Target, a DUF3168 domain-containing protein from Paraclostridium: MVKINKVQALIFLKCKELGYTVYDEVPVEGPSFPCVVIGDIKVEELDIKDEGHSYNFQINVFSNYNGKFEANEMIEKIESNIHSCNGKELEDNHYVDKVSVSNCEVFKTEQCYQGLANILIDVINI

Starting design, a 66-residue minibinder: SPAADPGSPEGKEYTQRILRFIFFALIVIKRDGSEKALRKMLKYIRELPPEALPQLRAVIVDVLSQ

Folding the sequences together gives this model.
């Protein structure tokens, strides 16, 4: 069974542990800087047939620091902290099997610096 | 796909996933006596290549030492 909300809540928790403001959508009136925005998701079945799914979340960080330092640091800290999810039980007999972070970018926009990362969380069902 | 060459990077990664799956299945068996977890463990243990036996032993010892 697909557990999108449970996996998203886990990502929210790990970003909040770092002290960041976390949104699931960019606010209409603009975000509080710095912040994390949880973006698009793709869900695929795992290579272990019928025993879980891979959850690929694109996350964004936004920083109004003058330069890339804060956005870089946000991505680095998120990457480091998200690995603590390995082995966690999300609910009865669903376990985080593997966590990886990929496709990290940091770039300047008109208003701020933006970072992107993909957080891949594999969850198995026992 | 489990049909991939077990010596390939994909096959090795799959083997590691199976070992972690067995680890969690053993945790559930130990916690609950789950017959379902036991059946899943037995199903997937058969997919391990012979060179994974030391790792399987380590998984079993780890769970039993808790």
């Amino acid at each position: 069974m697909v557990k999108i909300n449970k996996v998203q809540a886990l990502i929210f928790l790990k970003c909040k542990e770092l002290g960041y403001t976390v949104y699931d959508e960019v606010p209409v009136e603009g975000p509080s800087f710095p912040c994390v925005v949880i973006g698009d998701i793709k869900v695929e079945e795992l290579d272990i047939k019928d025993e879980g799914h891979s959850y690929n979340f694109q996350i964004n960080v936004f920083s109004n620091y003058n330069g890339k330092f804060e956005a870089n640091e946000m991505i680095e800290k998120i990457e480091s902290n998200i690995h603590s999810c390995n082995g966690k039980e999300l609910e009865d007999n669903h376990y985080v099997d593997k966590v990886s972070v990929s496709n990290c970018e940091v770039f300047k926009t008109e208003q701020c610096y933006q970072g992107l990362a993909n957080i891949l969380i594999d969850v198995i069902n026992i | 796909s489990p049909a991939a060459d077990p010596g390939s990077p994909e096959g090795k990664e799959y083997t590691q996933r199976i070992l972690r799956f067995i680890f969690f299945a053993l945790i559930v068996i130990k916690r609950d006596g789950s017959e379902k977890a036991l059946r899943k463990m037995l199903k997937y243990i058969r997919e391990l290549p012979p060179e994974a036996l030391p790792q399987l032993r380590a998984v079993i010892v780890d769970v039993l030492s808790q």

The target site combines strand residues Tyr95, Asp97 and Ile124 with a charged loop from Asp47 to Glu51 and the terminal Ile126. The binder's first helix lays Phe21, Phe24 and Val28 against this surface, flanked by charged side chains, while its second helix contributes Lys40 and Tyr44. All structures here are computed, so every effect on binding is a prediction rather than a measurement. Each round mutates the incumbent, the best design so far, and is judged against it.

## Round 1: Arg20Glu/Lys40Gln

Binder Arg20 forms a salt bridge with target Asp97 and hydrogen-bonds to its backbone. Binder Lys40 pairs with target Glu51, touches Ile126 and bonds to the Asn125 backbone. There is reason to expect that Arg20Glu/Lys40Gln makes binding far weaker. No reliable complex emerges. Removing positive charge opposite acidic residues is a plausible cause, although the two effects cannot be separated.

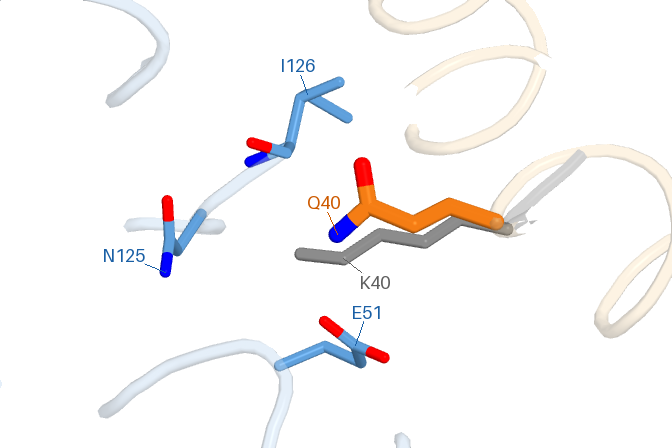
Lys40Gln, laid onto the earlier design's pose, near target Glu51, Asn125 and Ile126, with the old side chain gray, the new one orange and target residues blue. Throughout, dashed lines are the polar contacts of just the one model drawn; the description keeps to bonds found in a majority of the models.

## Round 2: Phe24Leu

Binder Phe24 rests on target Gly87, Tyr95, Ile124 and Ile126. With Phe24Leu, modelled binding drops. Leucine retains the tyrosine and isoleucine contacts but misses Gly87, and binder Arg20 and Ala25 also lose packing. A broad, flat ring probably covers this patch better than a smaller, branched side chain.

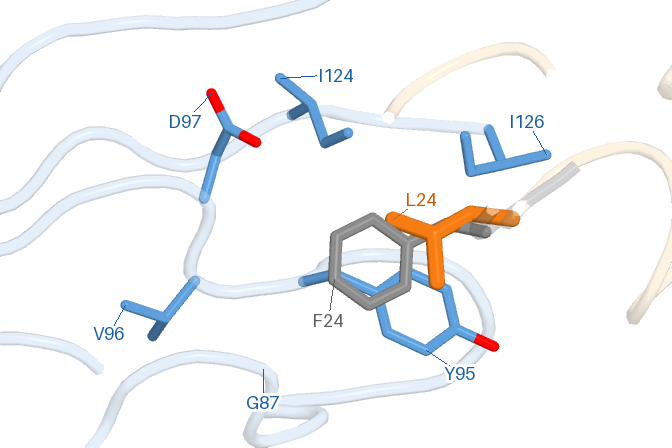
Phe24Leu with target Gly87, Tyr95, Ile124 and Ile126.

## Round 3: Tyr44Arg

Binder Tyr44 lies against target Ile48 and Glu51, hydrogen-bonding to Glu51 and the Lys49 backbone. Predicted affinity after Tyr44Arg stands far below the incumbent's, and the binder finds no dependable placement. Although arginine could pair with Glu51, it may be a poor substitute for a rigid ring against Ile48.

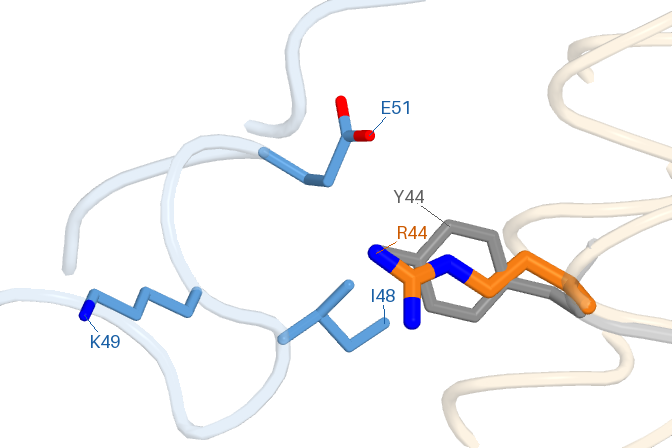
Tyr44Arg beside target Ile48, Lys49 and Glu51.

## Round 4: Glu13Ala/Tyr14Asp

Binder Glu13 makes a salt bridge with target Lys98, and binder Tyr14 leans on target Asp47 and Ile48. Carrying Glu13Ala/Tyr14Asp, the modelled complex appears far less stable, with its geometry uncertain. Alanine cannot form the bridge, while aspartate would put negative charge near Asp47. Either could be responsible.

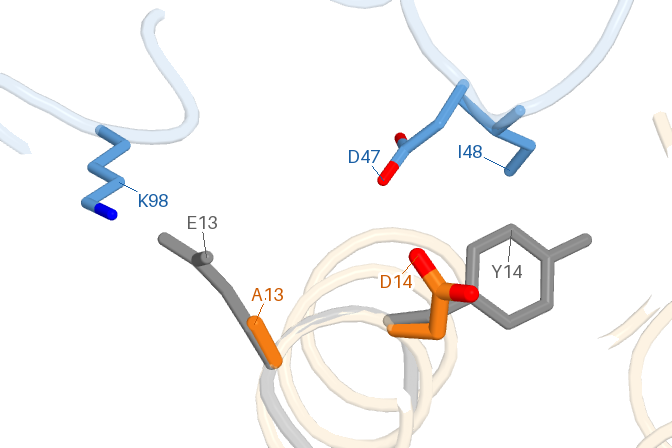
Glu13Ala/Tyr14Asp, laid onto the earlier design's pose, near target Asp47, Ile48 and Lys98.

## Round 5: Arg17Asn

Binder Arg17 forms salt bridges with target Asp47, Asp97 and Asp122 and lies along Leu46 and Ile48. The Arg17Asn variant shows much poorer predicted binding and cannot be placed with confidence. Short, neutral asparagine presumably lacks both the reach and the charge this acidic cluster favors.

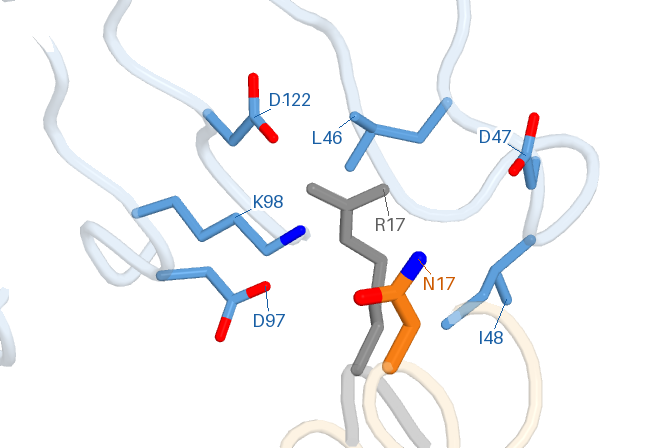
Arg17Asn among target Leu46, Asp47, Ile48, Asp97 and Asp122.

## Round 6: Lys40Leu

Binder Lys40, which contacts target Glu51, Asn125 and Ile126, now changes alone. There is reason to expect that Lys40Leu weakens binding greatly, and no credible arrangement results. Leucine offers hydrocarbon for packing, but no charge or side-chain hydrogen bond donor. Lysine's amino group, at the end of a flexible chain, therefore seems important.

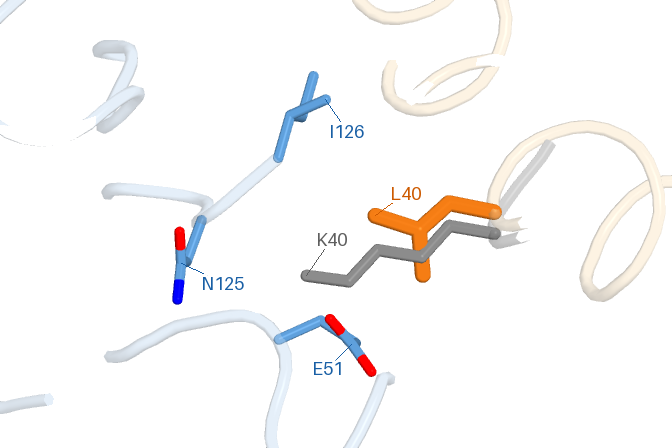
Lys40Leu facing target Glu51, Asn125 and Ile126.

## Round 7: Glu13Tyr/Arg31Lys

Binder Glu13 pairs with target Lys98, while binder Arg31 pairs with target Glu89 and hydrogen-bonds to Tyr95. With Glu13Tyr/Arg31Lys, computed binding falls steeply, leaving the binding mode unresolved. Tyrosine gives up the negative charge, and lysine, though still positive, lacks arginine's broad hydrogen-bonding head. Their separate costs are unknown.

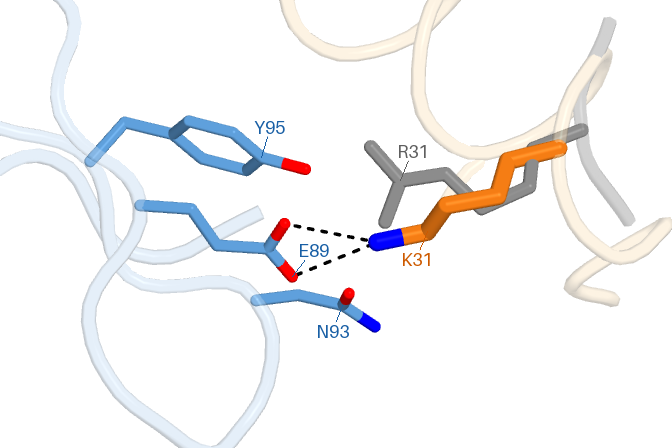
Arg31Lys near target Glu89, Asn93 and Tyr95.

## Round 8: Tyr14Phe/Ile18Phe

Binder Tyr14 and Ile18 both touch target Ile48, and Tyr14 also meets Asp47. Predicted affinity after Tyr14Phe/Ile18Phe stands far below the incumbent's, with no trustworthy structure. Both replacements could offer nonpolar packing, so the original contacts do not readily explain this. Crowding by the new ring at position 18 is one possibility.

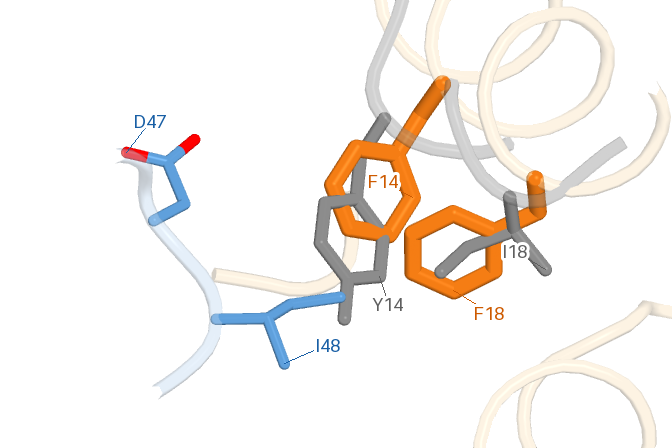
Tyr14Phe/Ile18Phe beside target Asp47 and Ile48.

## Round 9: Phe24Leu/Ala37Asn

Binder Phe24 covers the target patch around Tyr95, Ile124 and Ile126, whereas binder Ala37 only grazes Ile126. Carrying Phe24Leu/Ala37Asn, the modelled complex appears much less stable and has no well-defined orientation. Phe24Leu alone is less damaging, which suggests that asparagine adds a penalty, perhaps by pushing a larger, polar group toward Ile126.

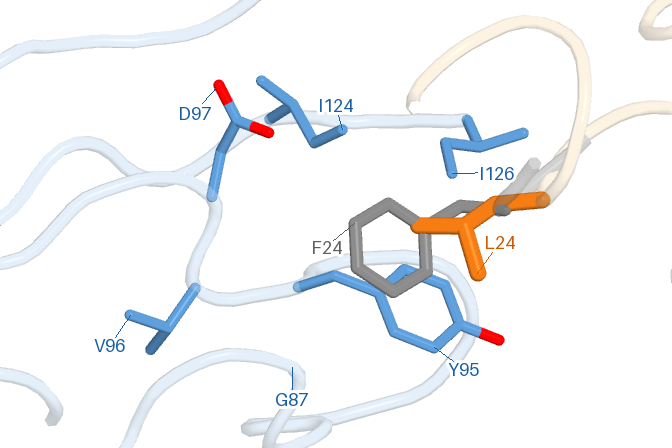
Phe24Leu near target Gly87, Tyr95, Ile124 and Ile126.

## Round 10: Arg20Met/Tyr44Trp

Binder Arg20 engages target Asp97, and binder Tyr44 sits against the target loop at Ile48, Lys49 and Glu51. The Arg20Met/Tyr44Trp variant shows poorer predicted binding. The binder shifts, bringing Met20 against Asn86 and Asp97, and Trp44 against Lys49 and Ile126.

Binder Phe23 gains contact with Gly87, but Tyr14 leaves the loop. Binder Arg17 gains a bond to the Asp97 backbone, yet loses its bridge to Asp47 and approaches the similarly charged Lys49. The new contacts apparently do not repay those lost, and the incumbent remains the starting design.

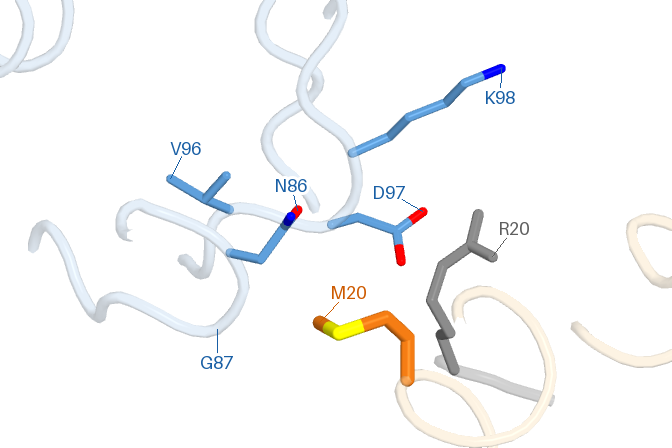
Arg20Met with target Asn86, Gly87 and Asp97.

## Round 11: Ala25Tyr/Tyr44Asp

Binder Ala25 sits against target Ile126, while binder Tyr44 contacts target Ile48, Lys49 and Glu51. There is reason to expect that Ala25Tyr/Tyr44Asp makes binding far weaker. No convincing complex forms in the model. Tyrosine may be too large for alanine's space, and aspartate replaces a ring with a charge that could repel Glu51.

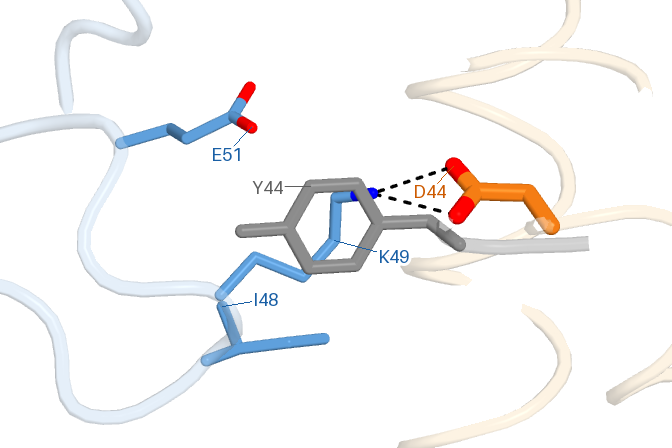
Tyr44Asp beside target Ile48, Lys49 and Glu51.

## Round 12: Phe21Tyr/Phe24Tyr

Binder Phe21 touches target Ile48, Glu51, Ile124 and Ile126, and binder Phe24 touches Gly87, Tyr95, Ile124 and Ile126. With Phe21Tyr/Phe24Tyr, modelled binding rises, and this variant becomes the incumbent. Tyr21 now lies against Asp97 and Ile124. Tyr24 keeps Tyr95 and both isoleucines while adding a hydrogen bond to Asp97.

Elsewhere, binder Lys36 reaches Ile126 and Lys43 pairs with Glu51, while Tyr14 leaves Asp47 and Arg17 loses its bridges to Asp97 and Asp122. Tyrosine likely suits this boundary between nonpolar and acidic surface because it adds a hydroxyl without giving up the ring. Neither mutation can be credited alone.

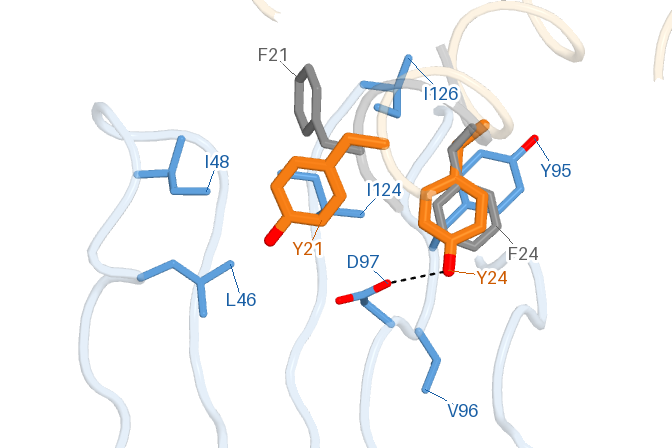
Phe21Tyr/Phe24Tyr with target Ile48, Tyr95, Asp97, Ile124 and Ile126.

## Round 13: Arg20Thr

In the new incumbent, binder Arg20 still forms a salt bridge with target Asp97. Predicted affinity after Arg20Thr stands far below the incumbent's, and the binder's placement becomes unreliable. This single mutation points to a need for a long, positive side chain, consistent with the earlier variants containing glutamate or methionine here. Threonine's low helix propensity may also contribute.

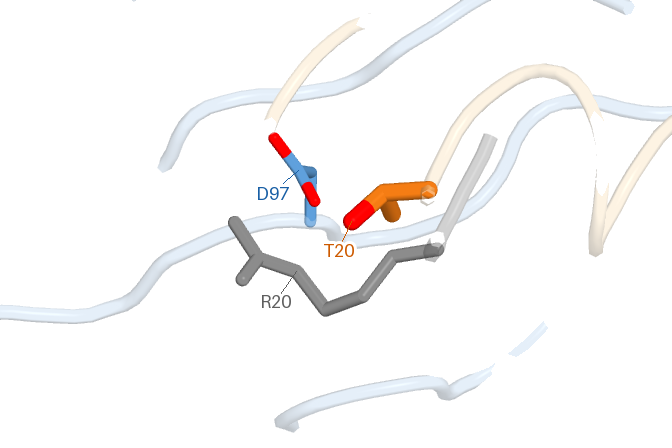
Arg20Thr opposite target Asp97.

## Round 14: Tyr21Trp/Ala37Phe

Binder Tyr21 contacts target Asp97 and Ile124, and binder Ala37 lies at the fringe of Ile126. Carrying Tyr21Trp/Ala37Phe, the modelled complex appears far less stable, with no clear binding mode. Both side chains grow, so crowding is plausible at either position, and the tyrosine hydroxyl is also lost.

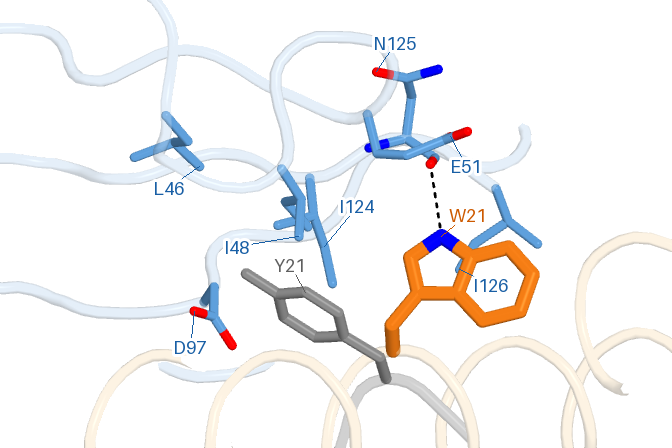
Tyr21Trp amid target Ile48, Glu51, Asp97, Ile124 and Ile126.

## Round 15: Ala25Tyr/Lys40Arg

Binder Ala25 just brushes target Ile126. Binder Lys40 touches the same residue, pairs with Glu51 and bonds to the Asn125 backbone. The Ala25Tyr/Lys40Arg variant shows much poorer predicted binding and yields no dependable structure. Charge is preserved, so size or shape is the likelier problem. Ala25Tyr also appears in round 11, but never alone, leaving arginine's own effect unsettled.

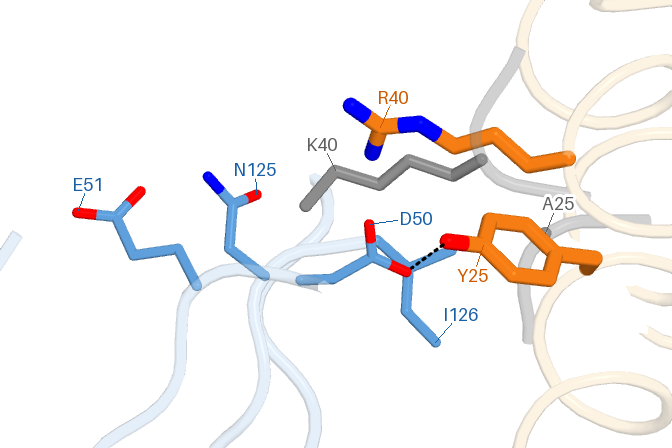
Ala25Tyr/Lys40Arg near target Asp50, Glu51, Asn125 and Ile126.

## Round 16: Glu47Arg

Binder Glu47, in the second helix, has no consistent contact with the target. There is reason to expect that Glu47Arg makes binding stronger, and the mutation is kept. Arg47 rests against target Ile48. Binder Arg17 gains a salt bridge to Glu51, and Tyr21 touches and hydrogen-bonds to that same residue. Meanwhile, Tyr14 and Arg17 release Ile48, and Tyr24 leaves Ile124.

Arginine's long chain probably helps cover Ile48. The charge reversal may also suit the acidic loop, although Arg47 itself forms no salt bridge with the target.

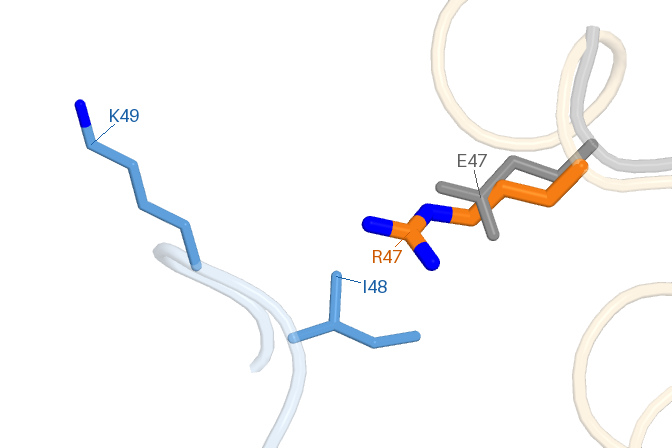
Glu47Arg beside target Ile48 and Lys49.

## The resulting design

The best design overall carries Phe21Tyr/Phe24Tyr/Glu47Arg. It is predicted to bind far better than the starting design, and its interface is modelled with confidence.

Final sequence: SPAADPGSPEGKEYTQRILRYIFYALIVIKRDGSEKALRKMLKYIRRLPPEALPQLRAVIVDVLSQ

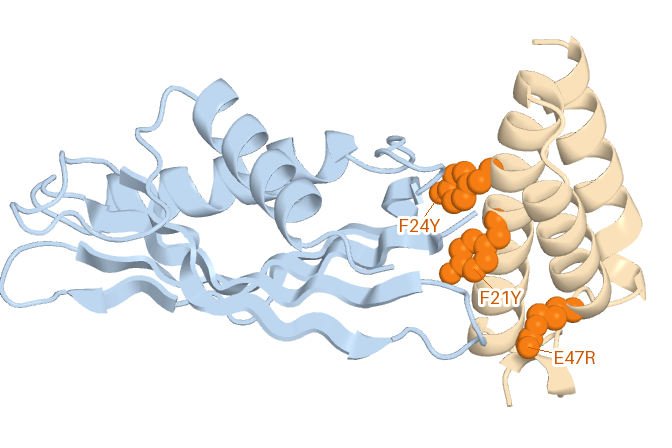
The whole final complex, with the target pale blue, the binder pale orange and side chains that differ from the start as orange spheres.

## What the target wants

The predictions favor aromatic side chains at binder positions 21 and 24, best as a pair of tyrosines. Their rings cover the target surface around Tyr95, Ile124 and Ile126, while their hydroxyls can bond to Glu51 and Asp97. Binder Ala25 and Val28 complete the packing around Ile126, and Tyr44 and Arg47 cover Ile48.

Around this center, the models favor long, positive side chains. Binder Arg17 pairs with target Asp47 and Glu51, Arg20 with Asp97, and Arg31 with Glu89. Lys36, Lys40 and Lys43 supply hydrogen bonds to Asn125 and the backbone at Lys49 and Asp50.

Single mutations argue most directly against short, neutral residues at binder positions 17 and 20, leucine at 24 or 40, and arginine in place of the ring at 44. Paired mutations suggest, less firmly, keeping positions 25 and 37 small and avoiding new negative charge opposite the target's acidic residues.